# Nanobody recognition of a GST N-terminal domain

The surface to be covered here sets a mixed chemical problem. A tryptophan and a valine ask for hydrophobic cover, yet lysine, arginine and glutamate side chains stand beside them, so a binder must bury grease and answer charges of both signs in a small area. The target is a GST N-terminal domain-containing protein from Nitrospirota, and the sequence shown may be one domain of it. The binder is a nanobody. Everything below is computed, not measured: the structures are modelled, and a prediction, not a bench experiment, decides how each variant fares.

Target sequence: MEEPIKKARLYALSTCPVCKEVKSFLDDHNIKYEAVDVDLLDSGEQWVTSKELKRYNPSASYPTLVIEEVIKGFDEEAIKRALGINNP

Starting nanobody: QVQLQESGGGLVQAGGSLRLTCALSERLRNWEEVGWFRQPPGKEREFVASLERDGGGTHYTDSVKGRFTISRDNAENTLYLQMNSLKTEDTAVYYCAAVRRTRRGGKFPTIYWGQGTQVTVSS

This is the structural model for those sequences.
Amino acid sequence: MEEPIKKARLYALSTCPVCKEVKSFLDDHNIKYEAVDVDLLDSGEQWVTSKELKRYNPSASYPTLVIEEVIKGFDEEAIKRALGINNP
Amino acid sequence: QVQLQESGGGLVQAGGSLRLTCALSERLRNWEEVGWFRQPPGKEREFVASLERDGGGTHYTDSVKGRFTISRDNAENTLYLQMNSLKTEDTAVYYCAAVRRTRRGGKFPTIYWGQGTQVTVSS
Repeated sequence: MEEPIKKARLYALSTCPVCKEVKSFLDDHNIKYEAVDVDLLDSGEQWVTSKELKRYNPSASYPTLVIEEVIKGFDEEAIKRALGINNP
Repeated sequence: QVQLQESGGGLVQAGGSLRLTCALSERLRNWEEVGWFRQPPGKEREFVASLERDGGGTHYTDSVKGRFTISRDNAENTLYLQMNSLKTEDTAVYYCAAVRRTRRGGKFPTIYWGQGTQVTVSS
């Protein structure tokens, strides 16, 4: 069975203390993630990044951590784990 | 062959009005969002206004609310910016911009820019 692919992306501001706390937490647990400091982007990049953030989190608040899991094919065990489906 | 072409810029006195036009080579409904940016002299380009696809919202930067109106004409594939009560601070090169939907986990979508049109507001 293929292992699910997990991706983590952190929407942050470079000066936000809570955002720094999230980064420290992920680093301490050796979690691989991508961070984007939206305030350091140019205005066009901020425009498109803000649109993407609002699709996940309509309030567009910082920090926002998005975790996505990709399950290839019909992998019942991976689906059950991801959705919290247990046997009776 | 995506083309965005601005027109309608010029010299105007403070308190005056201008209407900017952006002609797009593709139908407006093909874009997730279209909008206007401006670059004041010696400053970075900044967001002015945007219009989401049909049924979506409009957005304005605070400094232009109540004075600028973004609109569109789907039949003419044209985006407009009506600028009223112009201030010297509105002096900038104005750019039309368009973007397609961002895919999750992918690269940022390409922003298609026009060539820019100069707006100069004199006191």

Residues are numbered sequentially along each chain, not by an antibody scheme. The site comprises the target's S43, G44, E45, W47, V48, K51, E52, R55 and Y56 on helices, and R9 and Y11 on strands. In the starting design, E33 (CDR1) and E52 (CDR2) form salt bridges with the target's K51. CDR3 residues V99, F108, P109 and I111 cover V48, and framework residues F37, R45, F47 and W113 add contacts around S43, G44 and W47.

## CDR2 and CDR3 beside K51 and R55

The first variant joins E52→T in CDR2 with R101→D in CDR3. Predicted affinity is essentially unchanged, and the starting design remains the best design so far. The binder's E52 pairs with the target's K51, whereas T52 has only a slight contact there. R101 lies near the target's R55, positive beside positive; D101 finds no lasting partner. Possibly a lost attraction and a removed repulsion cancel, but the pair cannot separate them.

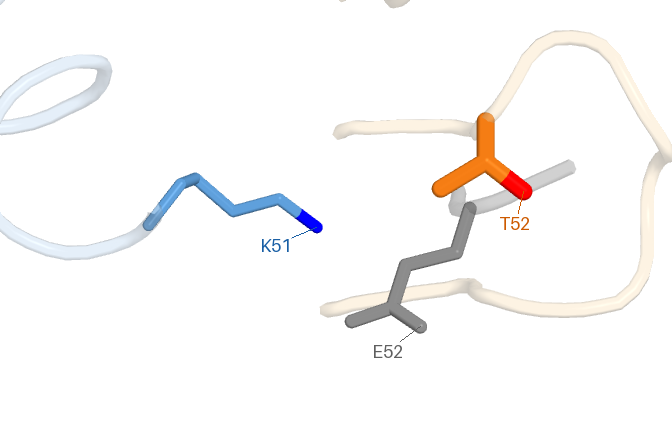
Close-up of E52→T with the target's K51; the old side chain is gray, the new one orange and the target blue. Dashes in these pictures mark polar contacts in a single prediction; the text goes by what most predictions agree on, which may be fewer bonds.

## CDR3 across V48, K51 and E52

V99→L/F108→R changes two CDR3 positions. This is a better predicted binder, and both replacements are carried forward. L99 stays on the target's W47 but leaves V48. F108 rested against V48 and T49; R108 forms salt bridges with the target's E45 and E52, hydrogen-bonds to T49 and still touches V48. Nearby, K107 reaches R55 and Y56, P109 adds K51, and framework F47 lets go of W47. Arginine's positive charge probably suits the two glutamates, though the gain belongs to the pair.

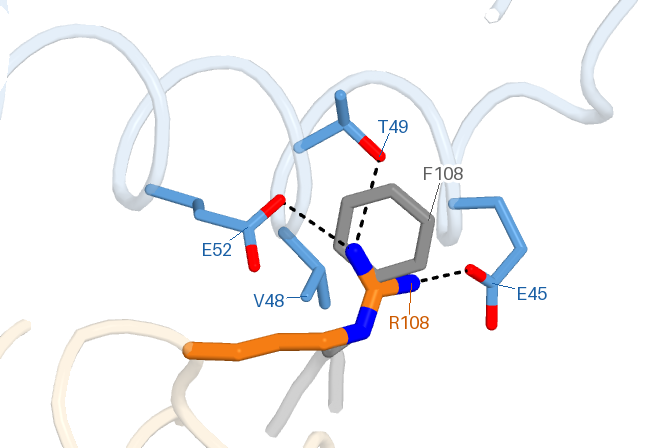
Close-up of F108→R with the target's E45, V48, T49 and E52, the old binder laid onto the new pose.

The next variant combines E33→T in CDR1 with R108→Y in CDR3. It brings a large predicted loss, so E33 and R108 stay. E33 makes a hydrogen bond to the target's W47 and a salt bridge with K51; T33 merely touches both. Y108 gives up the salt bridges with E45 and E52 for a hydrogen bond to R9 and a contact with E52. K107 also loses R55 and Y56, and P109 loses K51, while E32 gains K51 and L99 gains V48. The likely reason is that neither neutral side chain replaces the lost charge pairing.

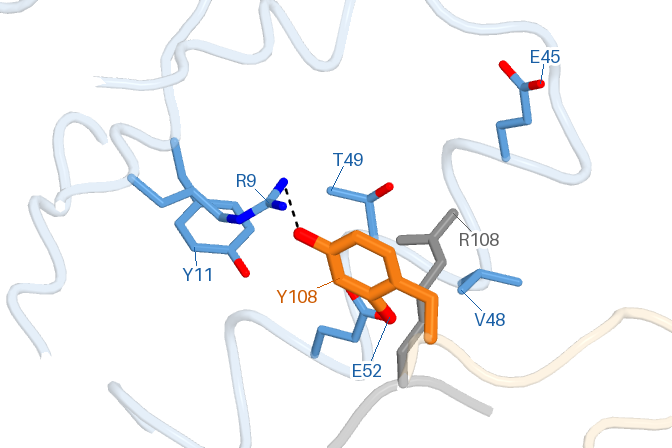
Close-up of R108→Y with the target's R9, Y11, E45, V48, T49 and E52.

V34→L in CDR1 is paired with P109→L in CDR3. No real change is predicted, and the best design so far stands. Both V34 and L34 only graze the target's W47. L109 leaves V48, keeps K51 and adds E52 and R55, with a backbone hydrogen bond to E52. The backbones of G106 and K107 now bond to R55, but R108 loses its salt bridge with E45 and its contacts with V48 and T49. These gains and losses may offset each other.

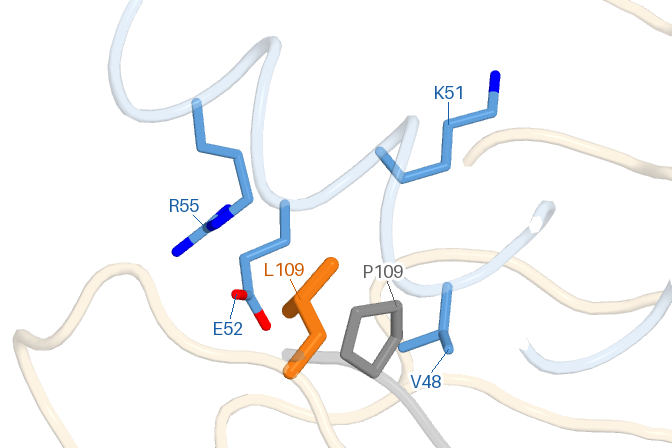
Close-up of P109→L with the target's V48, K51, E52 and R55.

N30→S in CDR1 and G105→S in CDR3 are tried together. The prediction is again level, and neither is kept. None of these residues, old or new, holds a lasting contact with the target. The one listed difference is a hydrogen bond from the side chain of R101 to the backbone of the target's K51. With so little touching the target at either position, a small polar side chain presumably has little to alter.

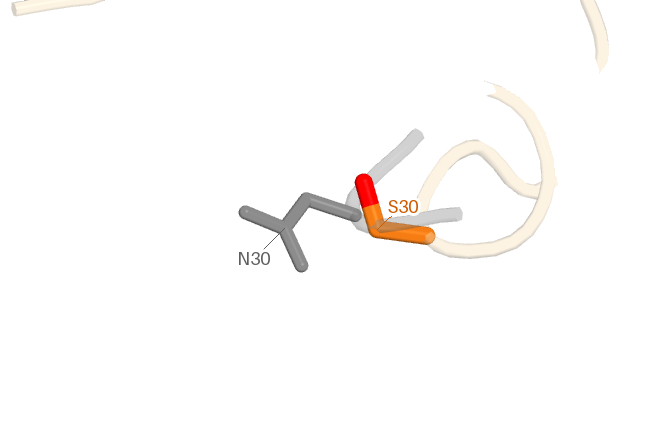
Close-up of N30→S, where no target residue is close enough to be drawn.

L99→V/P109→V puts valine at two CDR3 positions. Predicted affinity falls sharply, and L99 and P109 are retained. V99 still touches the target's W47. V109 keeps V48 and K51 and adds E52, including a backbone hydrogen bond, while R108 loses its E45 salt bridge and its contacts with V48 and T49. Valine is smaller than leucine and may cover W47 less fully, but the contacts do not account for so large a drop.

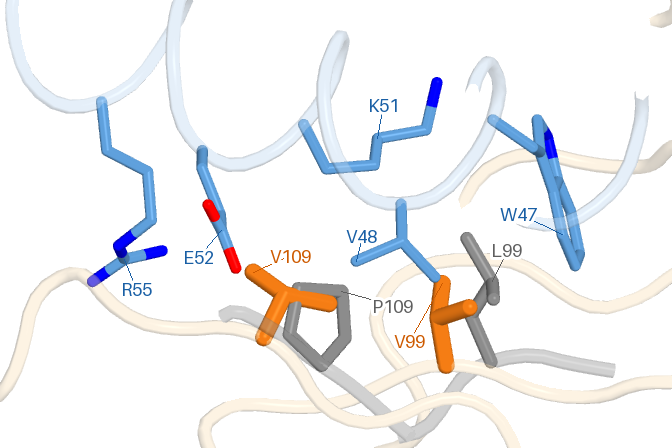
Close-up of P109→V and L99→V with the target's W47, V48, K51, E52 and R55.

R108→S/P109→F follows, also in CDR3. The computed result is about even, so nothing is carried forward. S108 gives up both salt bridges and the T49 hydrogen bond, and only grazes the target's E52. F109 leaves V48 but keeps K51 and reaches E52 and R55. K107 comes near R55, positive to positive, and E32 loses its salt bridge with R55. The larger aromatic ring may compensate for the missing arginine.

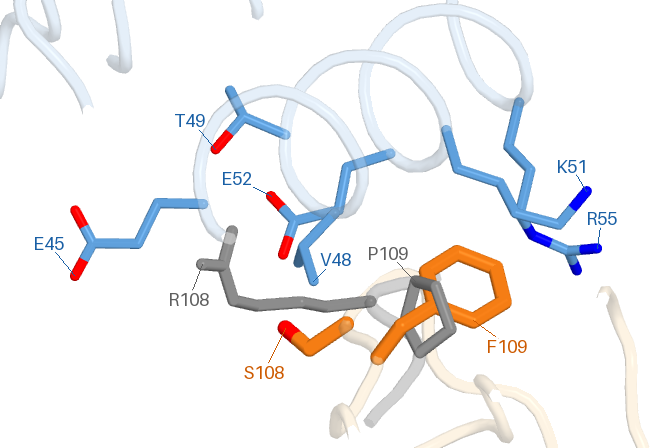
Close-up of P109→F and R108→S with the target's E45, V48, T49, K51, E52 and R55.

P109→L returns, this time with I111→L near the end of CDR3. The pair is computed to be favorable, and both replacements join the best design so far, which now carries L99, R108, L109 and L111. L109 makes the contacts it made beside L34: K51, E52 and R55, plus the backbone bond to E52. Backbone bonds from G106 and K107 to R55 reappear, L99 gains V48, and R108 again loses E45, V48 and T49. L111 touches G44, W47 and V48, just as I111 did. Leucine's different branching may suit this hydrophobic patch, but the contacts do not show why this pair gains when V34→L/P109→L does not.

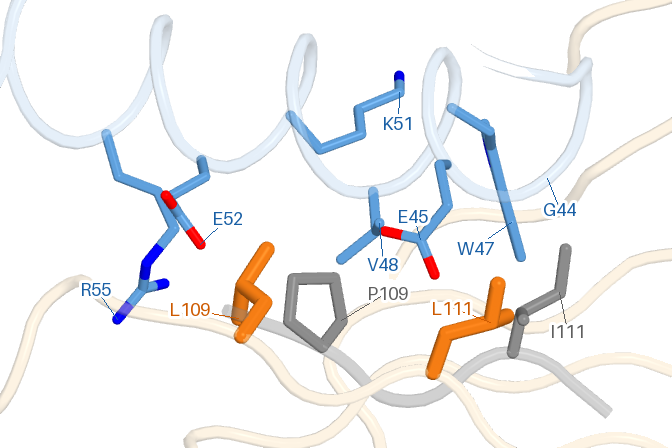
Close-up of P109→L and I111→L with the target's G44, E45, W47, V48, K51, E52 and R55.

## CDR3 around R55, Y56 and R9

R101→Y/L111→I changes both ends of CDR3. It is a poorer predicted binder, and R101 and L111 stay. Y101 removes the like charge near the target's R55 but makes little contact of its own. I111 keeps G44 and V48 and loses W47. The salt bridges from E32 to R55 and from the binder's E52 to K51 also disappear, and L99 leaves V48. Weaker cover of W47 is one plausible cause, though position 101 changes too.

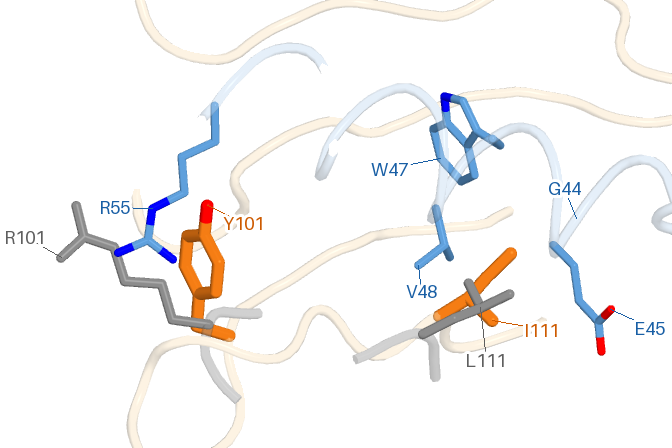
Close-up of L111→I and R101→Y with the target's G44, E45, W47, V48 and R55.

R101→N is joined by R108→M. The outcome is a predicted loss, and both arginines are retained. N101 gains a hydrogen bond to the target's R55 where R101 had only a like charge nearby. R108 forms a salt bridge with E52 and touches R9 and Y56, despite R9's like charge; M108 keeps only contact with E52. K107 loses its backbone bond to R55. Methionine has no charge to offer E52, which may outweigh the new bond from N101.

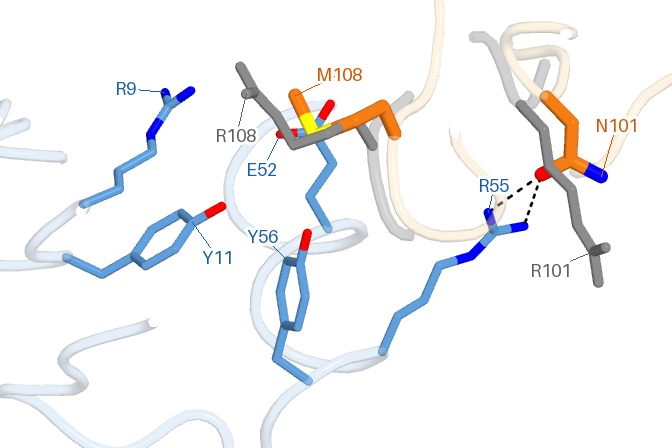
Close-up of R108→M and R101→N with the target's R9, Y11, E52, R55 and Y56.

G106→I/L109→F comes next in CDR3. Predicted affinity falls, so G106 and L109 remain. G106 bonds through its backbone to the target's R55, and I106 has no lasting contact. F109 still touches K51, E52 and R55 but lacks L109's backbone bond to E52. K107 releases R55, and R108 releases R9. Isoleucine's bulk in place of glycine may disturb this part of the loop.

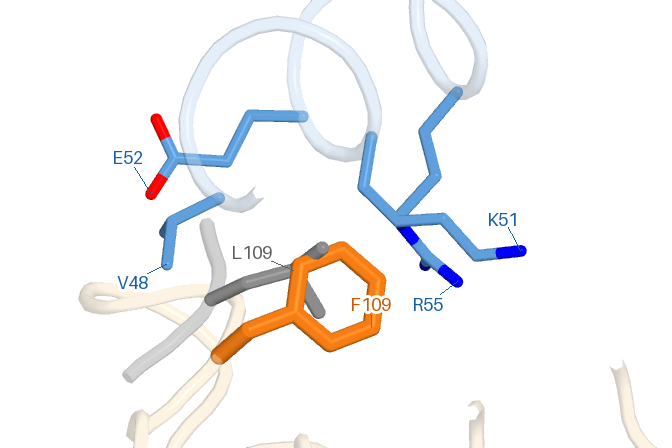
Close-up of L109→F with the target's V48, K51, E52 and R55.

R108→K/L109→Q alters two neighbors. The predicted loss is large, and neither replacement is kept. K108 retains the positive charge but sits near the target's R9, without R108's salt bridge to E52 or its contact with Y56. Q109 only grazes V48, K51, E52 and R55 and loses the backbone bond to E52; K107 loses its backbone bond to R55. Polar glutamine is probably a weak substitute for leucine's hydrophobic contact.

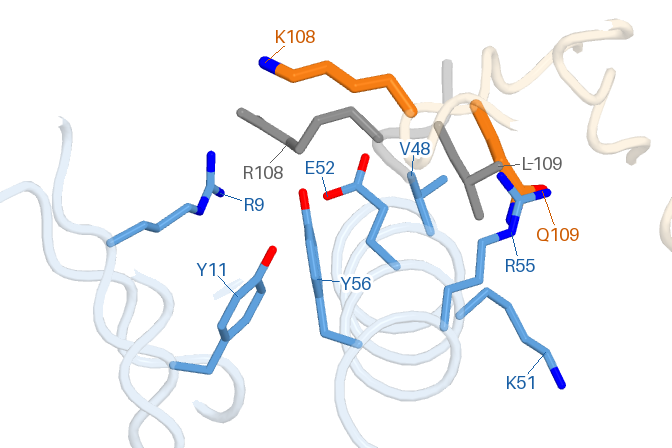
Close-up of L109→Q and R108→K with the target's R9, Y11, V48, K51, E52, R55 and Y56.

## The W47 and K51 patch, reached from all three CDRs

E52→D in CDR2 accompanies L99→I in CDR3. Predicted affinity holds steady, and the best design so far is unchanged. D52 keeps the salt bridge with the target's K51, and I99 keeps L99's contacts with W47, V48 and K51. Both replacements preserve the character of the side chain, acidic in one case and hydrophobic in the other, which fits the level result.

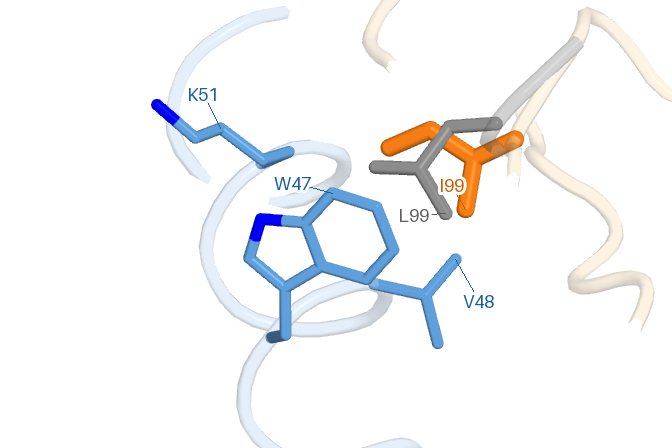
Close-up of L99→I with the target's W47, V48 and K51.

E33→G in CDR1 is combined with L109→E in CDR3. This variant is computed to be unfavorable, and E33 and L109 stay. G33 only grazes the target's W47, losing the hydrogen bond there and the salt bridge with K51. E109 gains a salt bridge with R55 but gives up K51, E52 and the backbone bond. E32 exchanges its R55 salt bridge for a backbone bond to K51, the binder's E52 picks up W47, A97 loses W47, and R101 moves away from R55. The acid at 109 may also be repelled by the target's E52.

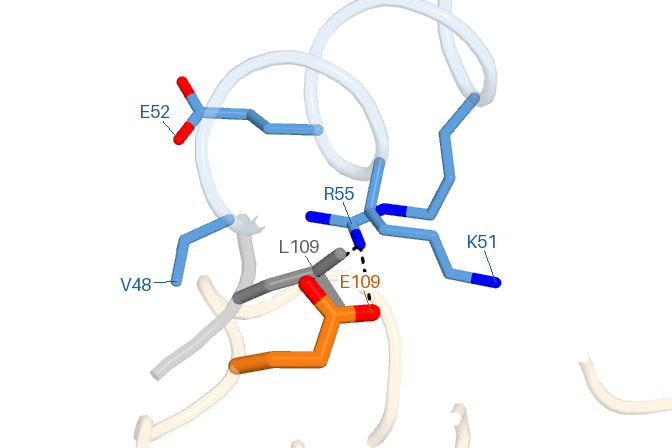
Close-up of L109→E with the target's V48, K51, E52 and R55.

S50→Y in CDR2 is tried with G106→W in CDR3. Predicted affinity drops steeply, so both small residues are retained. Y50 still touches the target's W47, as S50 does, and W106 keeps the backbone bond to R55. The only listed loss is the salt bridge between the binder's E52 and K51. The contacts hardly explain the size of the fall; crowding by two large aromatic side chains is a possibility.

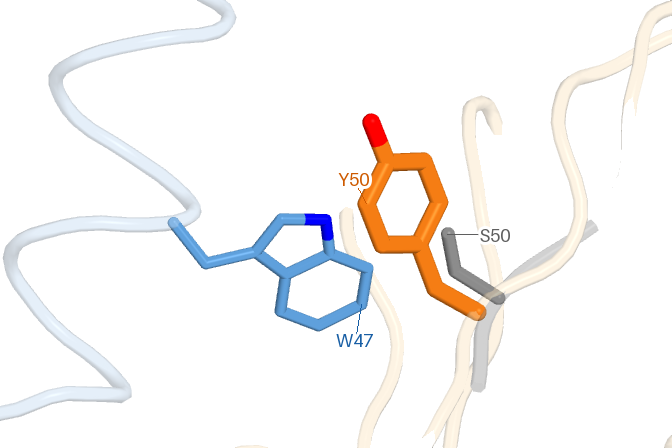
Close-up of S50→Y with the target's W47.

E33→D/L99→K pairs CDR1 with CDR3. A predicted loss results, and E33 and L99 remain. D33 keeps the salt bridge with the target's K51 but loses the hydrogen bond to W47. K99 still touches W47, V48 and K51, and its side chain bonds to W47's backbone. The binder's E52 gains a bond to W47, while A97 loses W47 and the backbones of G106 and K107 lose R55. Lysine places a positive charge beside K51, a likely penalty.

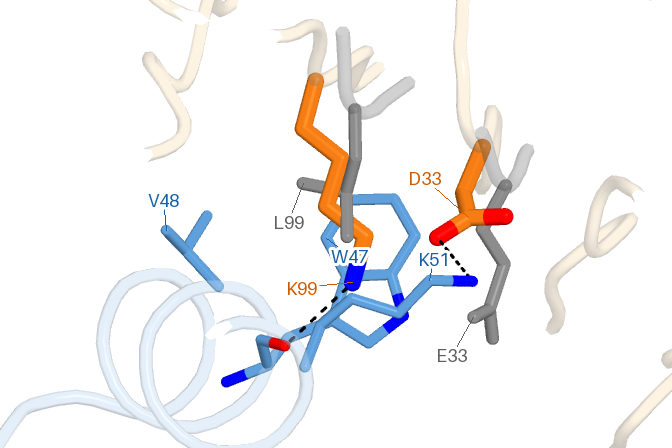
Close-up of L99→K and E33→D with the target's W47, V48 and K51.

L99→F/L109→E changes two CDR3 contact positions. It is a far poorer predicted binder, and both leucines stay. L99 covers the target's W47, V48 and K51, and L109 covers K51, E52 and R55. The model does not place F99 or E109 reliably, so their new contacts cannot be read. An acid near the target's E52 is one plausible difficulty, but the pair leaves the cause open.

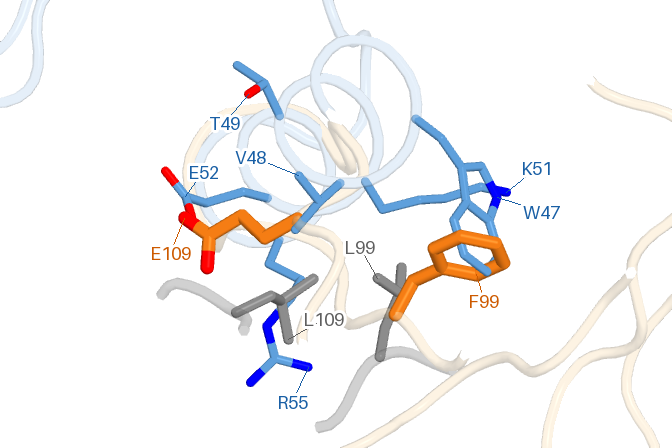
Close-up of L109→E and L99→F with the target's W47, V48, T49, K51, E52 and R55, the variant laid onto the earlier design's pose.

S50→Y appears again in CDR2, now with L109→R in CDR3. The predicted loss is large, and S50 and L109 are kept. S50 touches the target's W47; L109 touches K51, E52 and R55 and bonds to E52 through its backbone. Neither new side chain has a dependable position, so what replaces these contacts is unknown. Arginine at 109 would probably meet repulsion from K51 and R55.

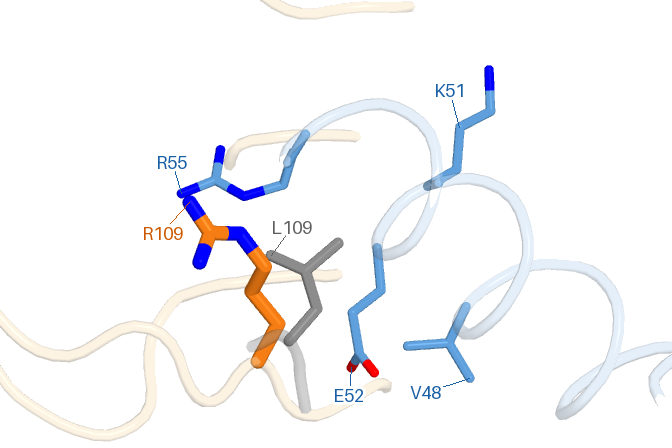
Close-up of L109→R with the target's V48, K51, E52 and R55, the variant laid onto the earlier design's pose.

L99→R is paired with G106→D, both in CDR3. Predicted affinity falls heavily, and neither is adopted. R99 still touches the target's W47, V48 and K51, but its positive charge lies near K51 and R55, a probable source of repulsion. D106 loses the backbone bond to R55. L109 gains V48, while E33 loses its hydrogen bond to W47 and its contact with K51, and A97 loses W47.

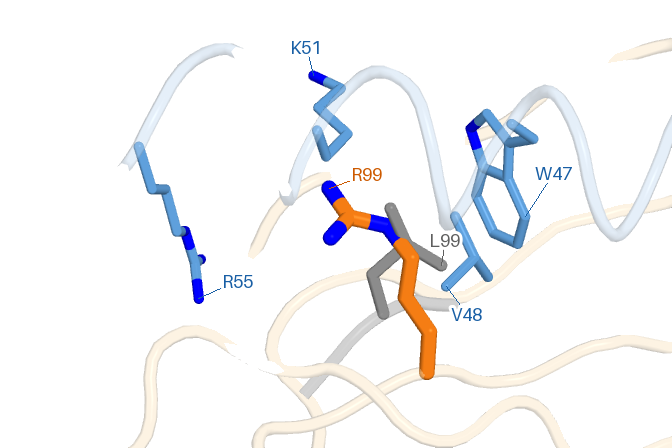
Close-up of L99→R with the target's W47, V48, K51 and R55.

## The final design

The overall best design carries V99→L, F108→R, P109→L and I111→L, all in CDR3. It is a far better predicted binder than the starting design, with moderate confidence in its modelled interface.

Final nanobody: QVQLQESGGGLVQAGGSLRLTCALSERLRNWEEVGWFRQPPGKEREFVASLERDGGGTHYTDSVKGRFTISRDNAENTLYLQMNSLKTEDTAVYYCAALRRTRRGGKRLTLYWGQGTQVTVSS

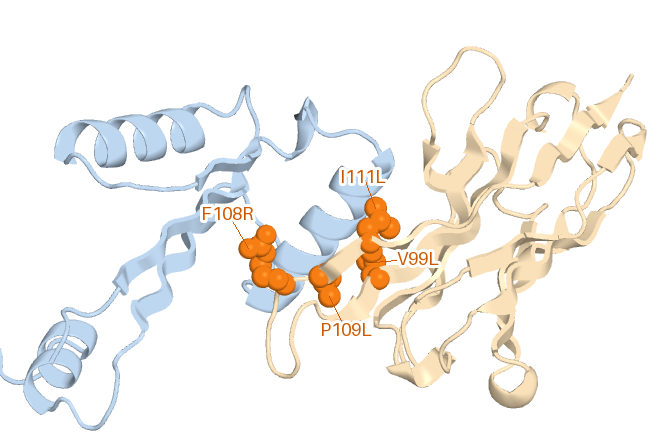
The whole final complex, with the target pale blue, the binder pale orange and the side chains that differ from the start as orange spheres.

## What this target wants from a binder

The predictions favor a hydrophobic CDR3 surface over the target's W47, V48 and K51, flanked by matched charges. At 99, leucine and isoleucine look interchangeable, while valine, phenylalanine, lysine and arginine appear only in losing pairs. Leucine at 109 is favored alongside leucine at 111; glutamine, glutamate and arginine at 109 all accompany losses. Phenylalanine there gives a level result in one pair and a loss in another.

For charge, E33 is the side chain to keep: threonine, glycine and even aspartate come with losses, although always beside a second replacement. The binder's E52 seems more tolerant, since threonine and aspartate both give level results. Arginine at 108 can answer the target's E52, but serine paired with F109 also holds level, so it is helpful rather than proven essential. Removing R101's like charge near R55 brings no predicted gain.

Small residues are the safer choice at 50 and 106, where every larger replacement tried sits in a losing pair. What to avoid, then, is added bulk at those two positions, and extra positive charge facing K51 and R55. Because the replacements came in pairs, these are leanings of the model, and whether any of these designs binds remains unknown.